# Mutations in a nanobody designed against Sulfitobacter cytochrome c

A cysteine of the CXXCH motif, through which c-type cytochromes attach their haem, is the most distinctive residue of the site on this Sulfitobacter cytochrome c. The surface around it is mostly helical and rich in charged side chains. All structures and binding changes described here are computed, and none is measured in the laboratory.

Target sequence: MRGLACAAALAVGTTALAHSGVDDPVVMKRMVGMTDIAAHTKLLGRMAKGQDPFDAAAANAALDGIATEAARIPAQFSDRVLHPRSEALPVIWERFETFTARAEDLREIATEARGTVTEAPDLDRVMRRIGKSCSACHEAFRK

Starting nanobody: QVQLQESGGGLVQPGGSLRLSCAASGTDLSLFESGWYRQAPGKERELVASIFFDDDTKYAESVEGRFTISRDNVKNTLYLQMNSLKPEDTAMYYCRDLFILSWGQGTQVTVSS

Here is the predicted structure of the unmutated complex.
Amino acid sequence: MRGLACAAALAVGTTALAHSGVDDPVVMKRMVGMTDIAAHTKLLGRMAKGQDPFDAAAANAALDGIATEAARIPAQFSDRVLHPRSEALPVIWERFETFTARAEDLREIATEARGTVTEAPDLDRVMRRIGKSCSACHEAFRK
Amino acid sequence: QVQLQESGGGLVQPGGSLRLSCAASGTDLSLFESGWYRQAPGKERELVASIFFDDDTKYAESVEGRFTISRDNVKNTLYLQMNSLKPEDTAMYYCRDLFILSWGQGTQVTVSS
């Protein structure tokens, strides 16, 4: 059982090095998770705009990555921890049920889109839904 | 490294016009949502206008009909055309990439006689 999980560790290690100025493991996990979502979203956006060649398998894997990371957001924010280098607002914990509902909306959007992207035009509607979801959450809960 | 550089601010009389520019590097403003925010002294930063992946736009009620946001994807530059300026529009104006949540350093707009 233990030897089957080795491939996943490499991606996490690379992301962690990008945040070396943050020494709180709770805050670091949040920032790494958001960085991973952003990377997946960027990949989808570049394909949608024709900046990278369309690849249906890569697009659907990026959507799976977004859904996976979005599912972790409620647990990652369950402790009220703030850091000067984090842009998270204290209102997250005043309105935690709304916060987690926004994270679940993103997870559902990505999950419903996964497997439905077969050609580049499919990405326009997917990107609009993802973008509106991210914007709504960030406007309420980030600086 | 992401850099957002605002320009085009200045002193203008009421009823005048200004065009703000935000040149971006290290990020592609076309991939997501980009926007202009402003902060008057002693007030919180507020959204002025934003433009989405698909060029859909959103405006604060206080500026709708007077301000126009646009984006040049070739130059990777965000614009804010500000017409019919009022003293209440006086603020530091910031460009923001809402994908990576970066801020520029701001450009001052002052509307006074």

Numbering runs sequentially along each chain and follows no antibody scheme. Mutations are always in the nanobody, and each mutant is built on the running best, initially the starting design.

Mutant 1. L98R replaces a CDR3 leucine that only grazes target H138. Judged against the running best, its predicted hold on the target is looser. No reliable pose emerges. The leucine has little contact to lose, so the arginine's length or charge may be the problem.

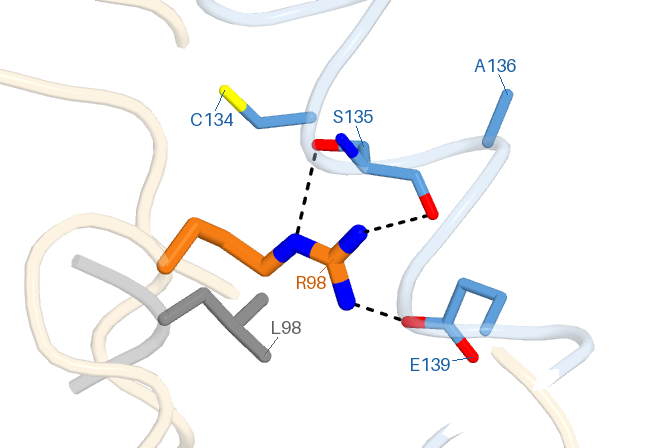
L98R with target C134, S135 and E139, showing the old side chain in gray, the new one in orange and target residues in blue. The close-ups each come from a single predicted structure, whose polar contacts are dashed; a bond that most other predictions lack is treated as absent in the text.

Mutant 2. R96S and I100L both alter CDR3. R96 forms a salt bridge with target E87 and a hydrogen bond to the backbone of target K143, while I100 has no stable contact. The computed comparison favors the mutant, which becomes the running best. S96 makes no lasting contact, and L100 brushes target A38. Binder L31 gains packing against target K49, and binder F99 loses it against target K42. These contacts do not explain the gain, and neither mutation can be credited alone.

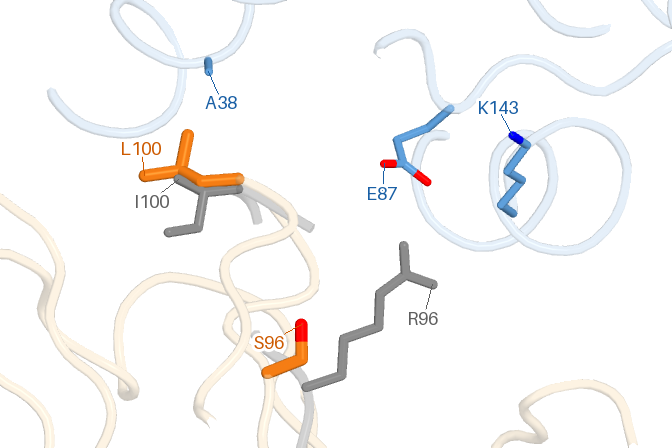
R96S and I100L with target A38, E87 and K143.

Mutant 3. S30Q changes a CDR1 serine lightly touching target K49 and Q51. F53R changes a CDR2 phenylalanine that lies against target A48, K49 and M127, with a backbone hydrogen bond to K49. The result is a large loss in predicted binding. The complex has no dependable pose. A plausible cause is the placement of a positive charge in a largely nonpolar contact beside a lysine, although S30Q may contribute.

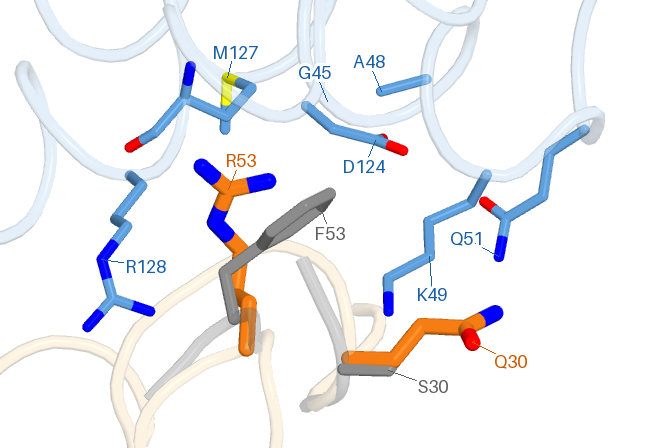
F53R and S30Q, overlaid on the earlier pose, with target A48, K49, Q51 and M127.

Mutant 4. S96R, F99Y and L101G return to CDR3. S96 has no stable contact, F99 rests on target A38, T41 and C134, and L101 rests on target E87 and R142. The mutant is expected to gain affinity and becomes the running best. R96 recovers its bonds to target E87 and K143, though it sits near the like charge of target R142. Y99 packs against target A38 and K42, and G101 only skims E87 and R142. The restored bonds may help, but the three effects cannot be separated.

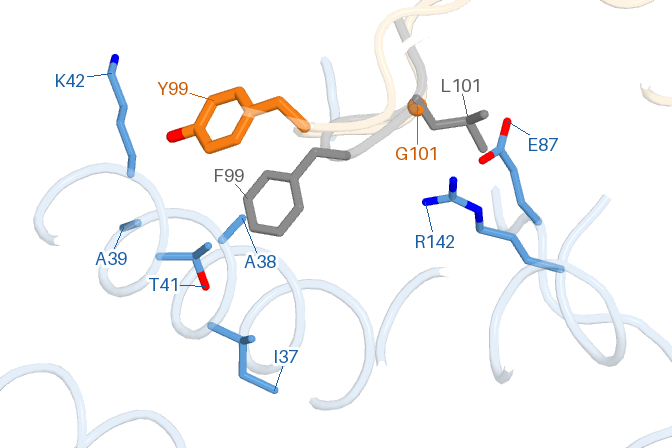
F99Y and L101G with target A38, K42, E87 and R142.

Mutant 5. S30P replaces the serine near target K49 and Q51, and D56T replaces a CDR2 aspartate that packs against target K132 and forms a salt bridge with it. The modelled hold is much looser than that of the running best. No pose is trustworthy. Threonine cannot supply the negative charge, and proline may constrain CDR1, so either could be responsible.

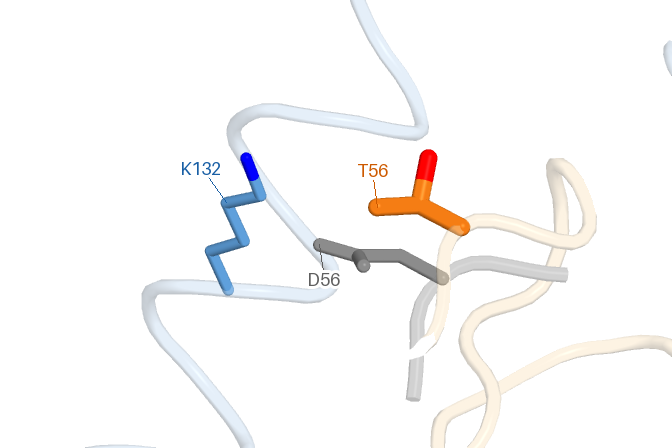
D56T with target K132.

Mutant 6. K58T changes a CDR2 lysine that hydrogen-bonds to target S135 and forms a salt bridge with target E139. Relative to the running best, the prediction is far worse. The nanobody finds no settled position. This single mutation suggests that the lysine's reach and charge matter, since threonine is short and neutral.

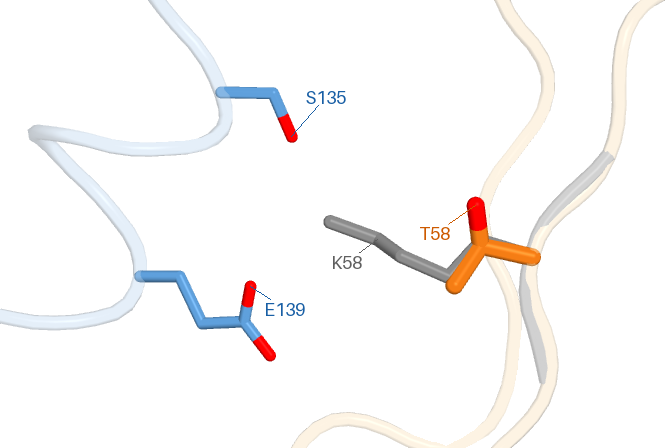
K58T, overlaid on the earlier pose, with target S135 and E139.

Mutant 7. D28N alters a CDR1 aspartate hydrogen-bonded to target Q51, and F52Y alters a CDR2 ring lying on target G131, K132 and S135. Computed binding shows a large loss. The pose is uncertain, although both changes are conservative. The ring's close fit to the helix may leave no room for a hydroxyl, or the amide may be a poorer partner for Q51.

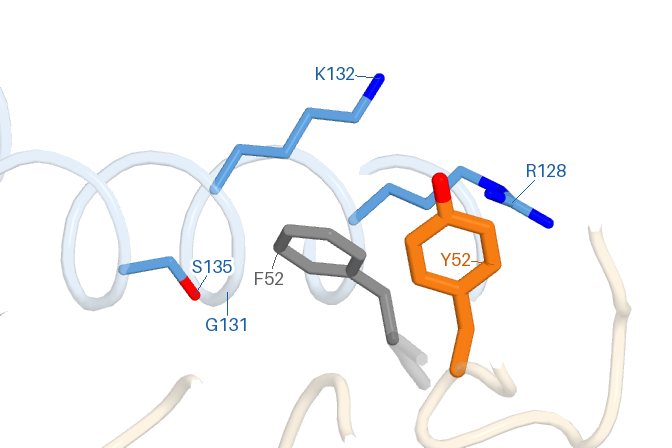
F52Y with target G131, K132 and S135.

Mutant 8. S30Y, F52W and L98Y introduce large aromatics. S30 grazes target K49 and Q51, F52 covers target G131, K132 and S135, and L98 grazes target R142. The mutant is predicted to lose much of its affinity. No credible pose results. Crowding is a reasonable inference, but it cannot be assigned to one position.

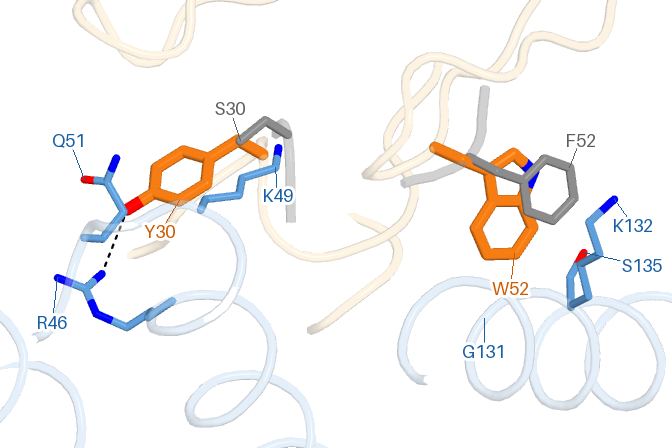
F52W and S30Y with target K49, Q51, G131, K132 and S135.

Mutant 9. L98G removes the side chain that lightly touches target R142. The predicted hold is firmer, and this mutant becomes the running best. G98 makes no stable contact, so new interactions do not account for the gain. Glycine may relieve crowding or let CDR3 bend more favorably, which would fit the losses in mutants carrying arginine or tyrosine here.

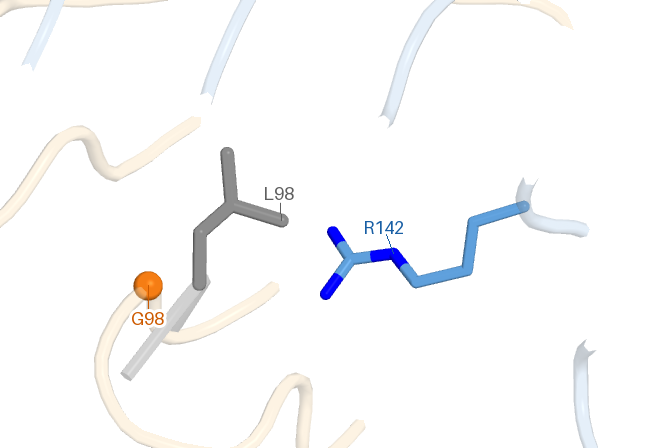
L98G with target R142.

Mutant 10. S30R replaces the serine beside target K49 and Q51. F53L replaces the ring that now contacts target G45, A48, K49 and M127, with its backbone still bonded to K49. In the computed comparison, the mutant falls far below the running best. Its placement is unresolved. Leucine is nonpolar but may cover the patch less fully, while the arginine could be repelled by K49.

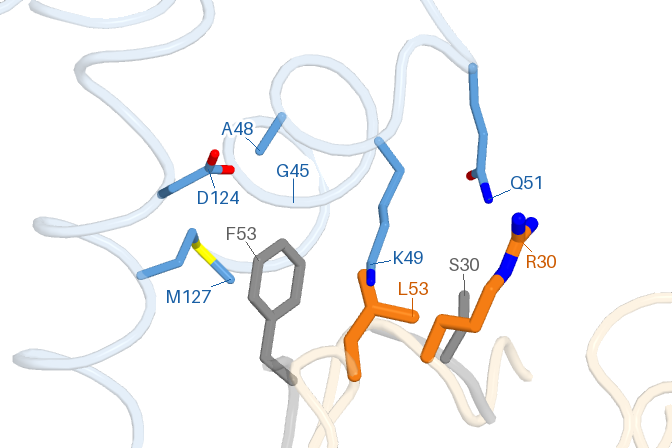
F53L and S30R, overlaid on the earlier pose, with target G45, A48, K49, Q51 and M127.

Mutant 11. D56N changes the salt-bridge partner of target K132, and G101A changes a glycine in slight contact with target E87 and R142. The outcome is a steep drop in modelled binding. There is no reliable pose. Asparagine keeps the aspartate's shape without its charge, which points to the salt bridge, though the added methyl at position 101 is not ruled out.

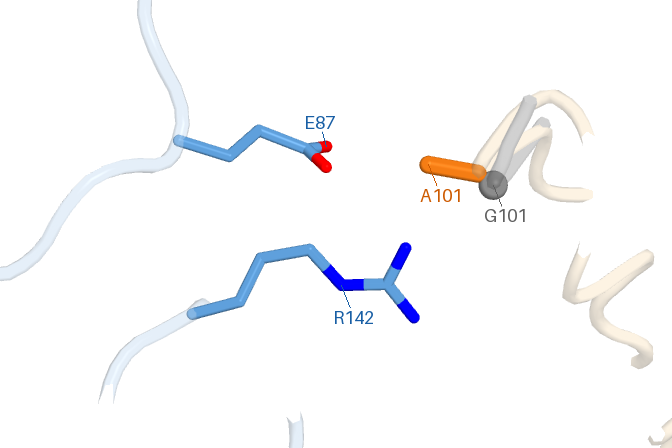
G101A, overlaid on the earlier pose, with target E87 and R142.

Mutant 12. D54N alters a CDR2 aspartate that lies against target R128 and forms a salt bridge with it. Affinity is expected to fall sharply. No convincing pose remains. Because the side chain's size hardly changes and nothing else is mutated, the lost negative charge is the likely cause.

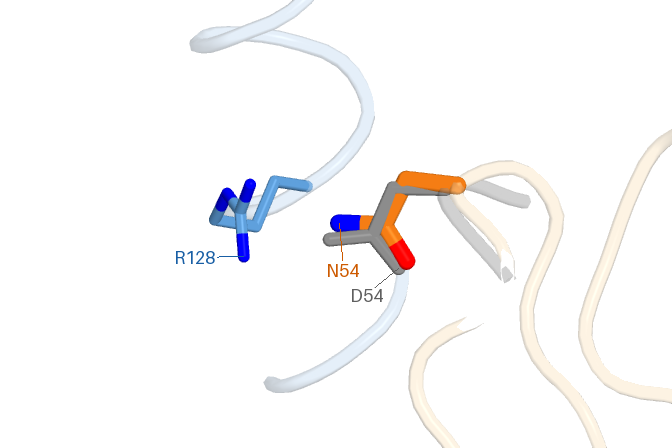
D54N, overlaid on the earlier pose, with target R128.

Mutant 13. R96H replaces the arginine that bonds to target E87 and the K143 backbone, close to target R142. Against the running best, the predicted hold is far looser. The pose is undetermined. Histidine is shorter and mostly neutral, so it probably cannot make the same bonds. Yet mutant 2 improves with serine here, so their loss is an incomplete explanation, and the ring's shape or the altered CDR3 around it may also matter.

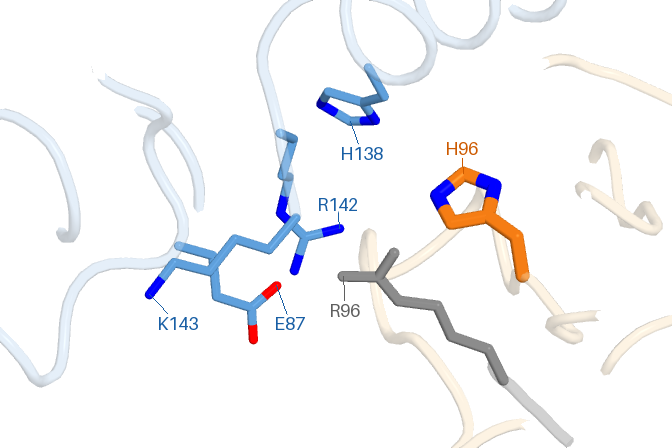
R96H with target E87, H138, R142 and K143.

Mutant 14. S30W and G101H enlarge two residues with marginal contacts, the first to target K49 and Q51 and the second to target E87 and R142. The prediction is much worse than for the running best. The nanobody adopts a different pose, in which W30 packs against target G45, R46 and K49 and H101 brushes target R142. The added bulk may displace the binder, and the tryptophan's new contacts evidently do not compensate.

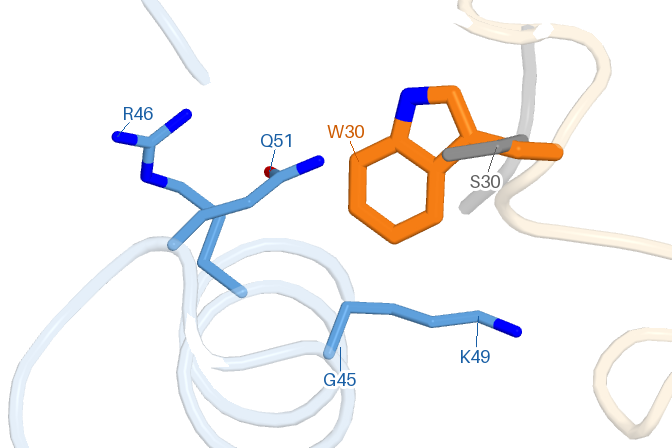
S30W with target G45, R46, K49 and Q51.

Mutant 15. E33I changes a CDR1 glutamate hydrogen-bonded to target S135, and F52H changes the ring on target G131, K132 and S135. Predicted binding suffers a large loss. The complex lacks a well-defined pose. Isoleucine's side chain cannot hydrogen-bond, and histidine is smaller and more polar than phenylalanine, so either may weaken the contact around S135.

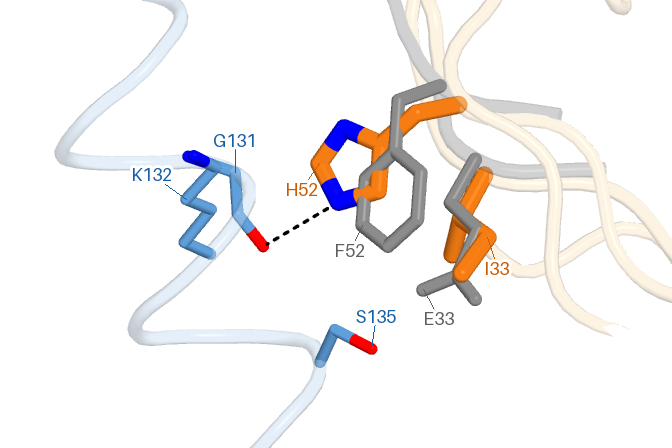
F52H and E33I with target G131, K132 and S135.

Mutant 16. S30Y replaces the serine grazing target K49 and Q51, and F53E replaces the ring on target G45, A48, K49 and M127. The mutant is expected to lose affinity by a wide margin. Its pose is unreliable. Glutamate could in principle pair with K49, but this patch seems to prefer a broad nonpolar face. Every change at position 53 accompanies one at position 30, so that reading stays tentative.

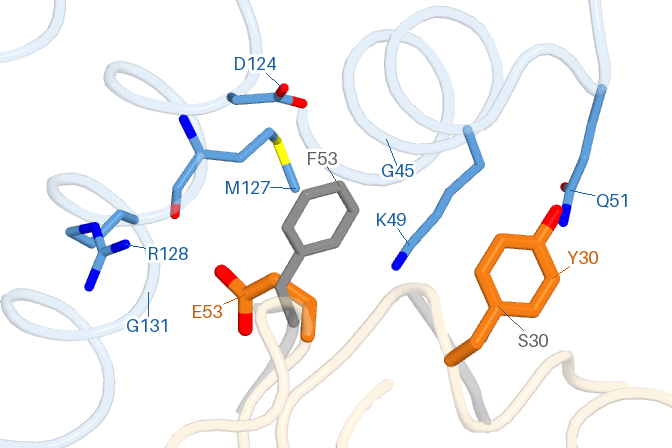
F53E and S30Y, overlaid on the earlier pose, with target G45, K49, Q51 and M127.

Mutant 17. D56G removes the side chain that forms the salt bridge with target K132. The modelled hold is much looser than that of the running best. G56 has no stable contact, and binder R96 gains packing against target R142. This isolated change, consistent with the threonine and asparagine mutants, suggests that K132 needs an acidic partner.

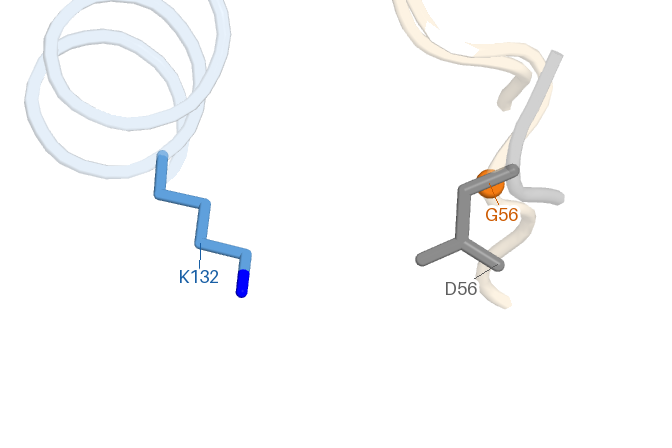
D56G with target K132.

The best design overall is mutant 9, which carries L98G, F99Y, I100L and L101G, with R96 as in the starting design. It is predicted to bind far better than the start, and its modelled interface is of moderate confidence.

Final sequence: QVQLQESGGGLVQPGGSLRLSCAASGTDLSLFESGWYRQAPGKERELVASIFFDDDTKYAESVEGRFTISRDNVKNTLYLQMNSLKPEDTAMYYCRDGYLGSWGQGTQVTVSS

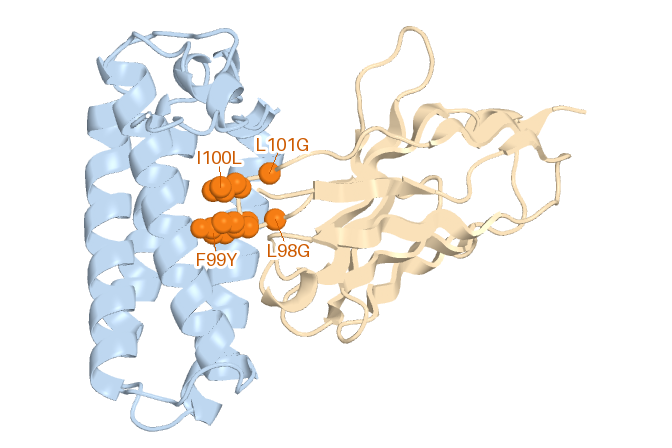
The final complex, with the target in pale blue, the binder in pale orange and side chains that differ from the start as orange spheres.

For this target, the predictions favor a CDR2 that matches the site's charges: D54 against target R128, D56 against target K132, and K58 against target E139 and S135. A single mutation supports each. They also favor keeping F52 on target G131, K132 and S135, and F53 on target G45, A48, K49 and M127, although that evidence comes only from combined mutations. In CDR1, the favored design keeps a small S30, hydrogen bonds from D28 and E33 to target Q51 and S135, and nonpolar L31 and F32 along the target helix from T41 to R46.

In CDR3, the predictions favor glycine at 98 and, less certainly, at 101. Y99 packs against target A38 and K42, L100 meets target T35, and R96 reaches target E87 and K143. The changes to avoid are neutralizing the CDR2 charges, placing histidine at 96 or arginine at 98 and, more tentatively, replacing either CDR2 phenylalanine or adding bulk at 30 or 101.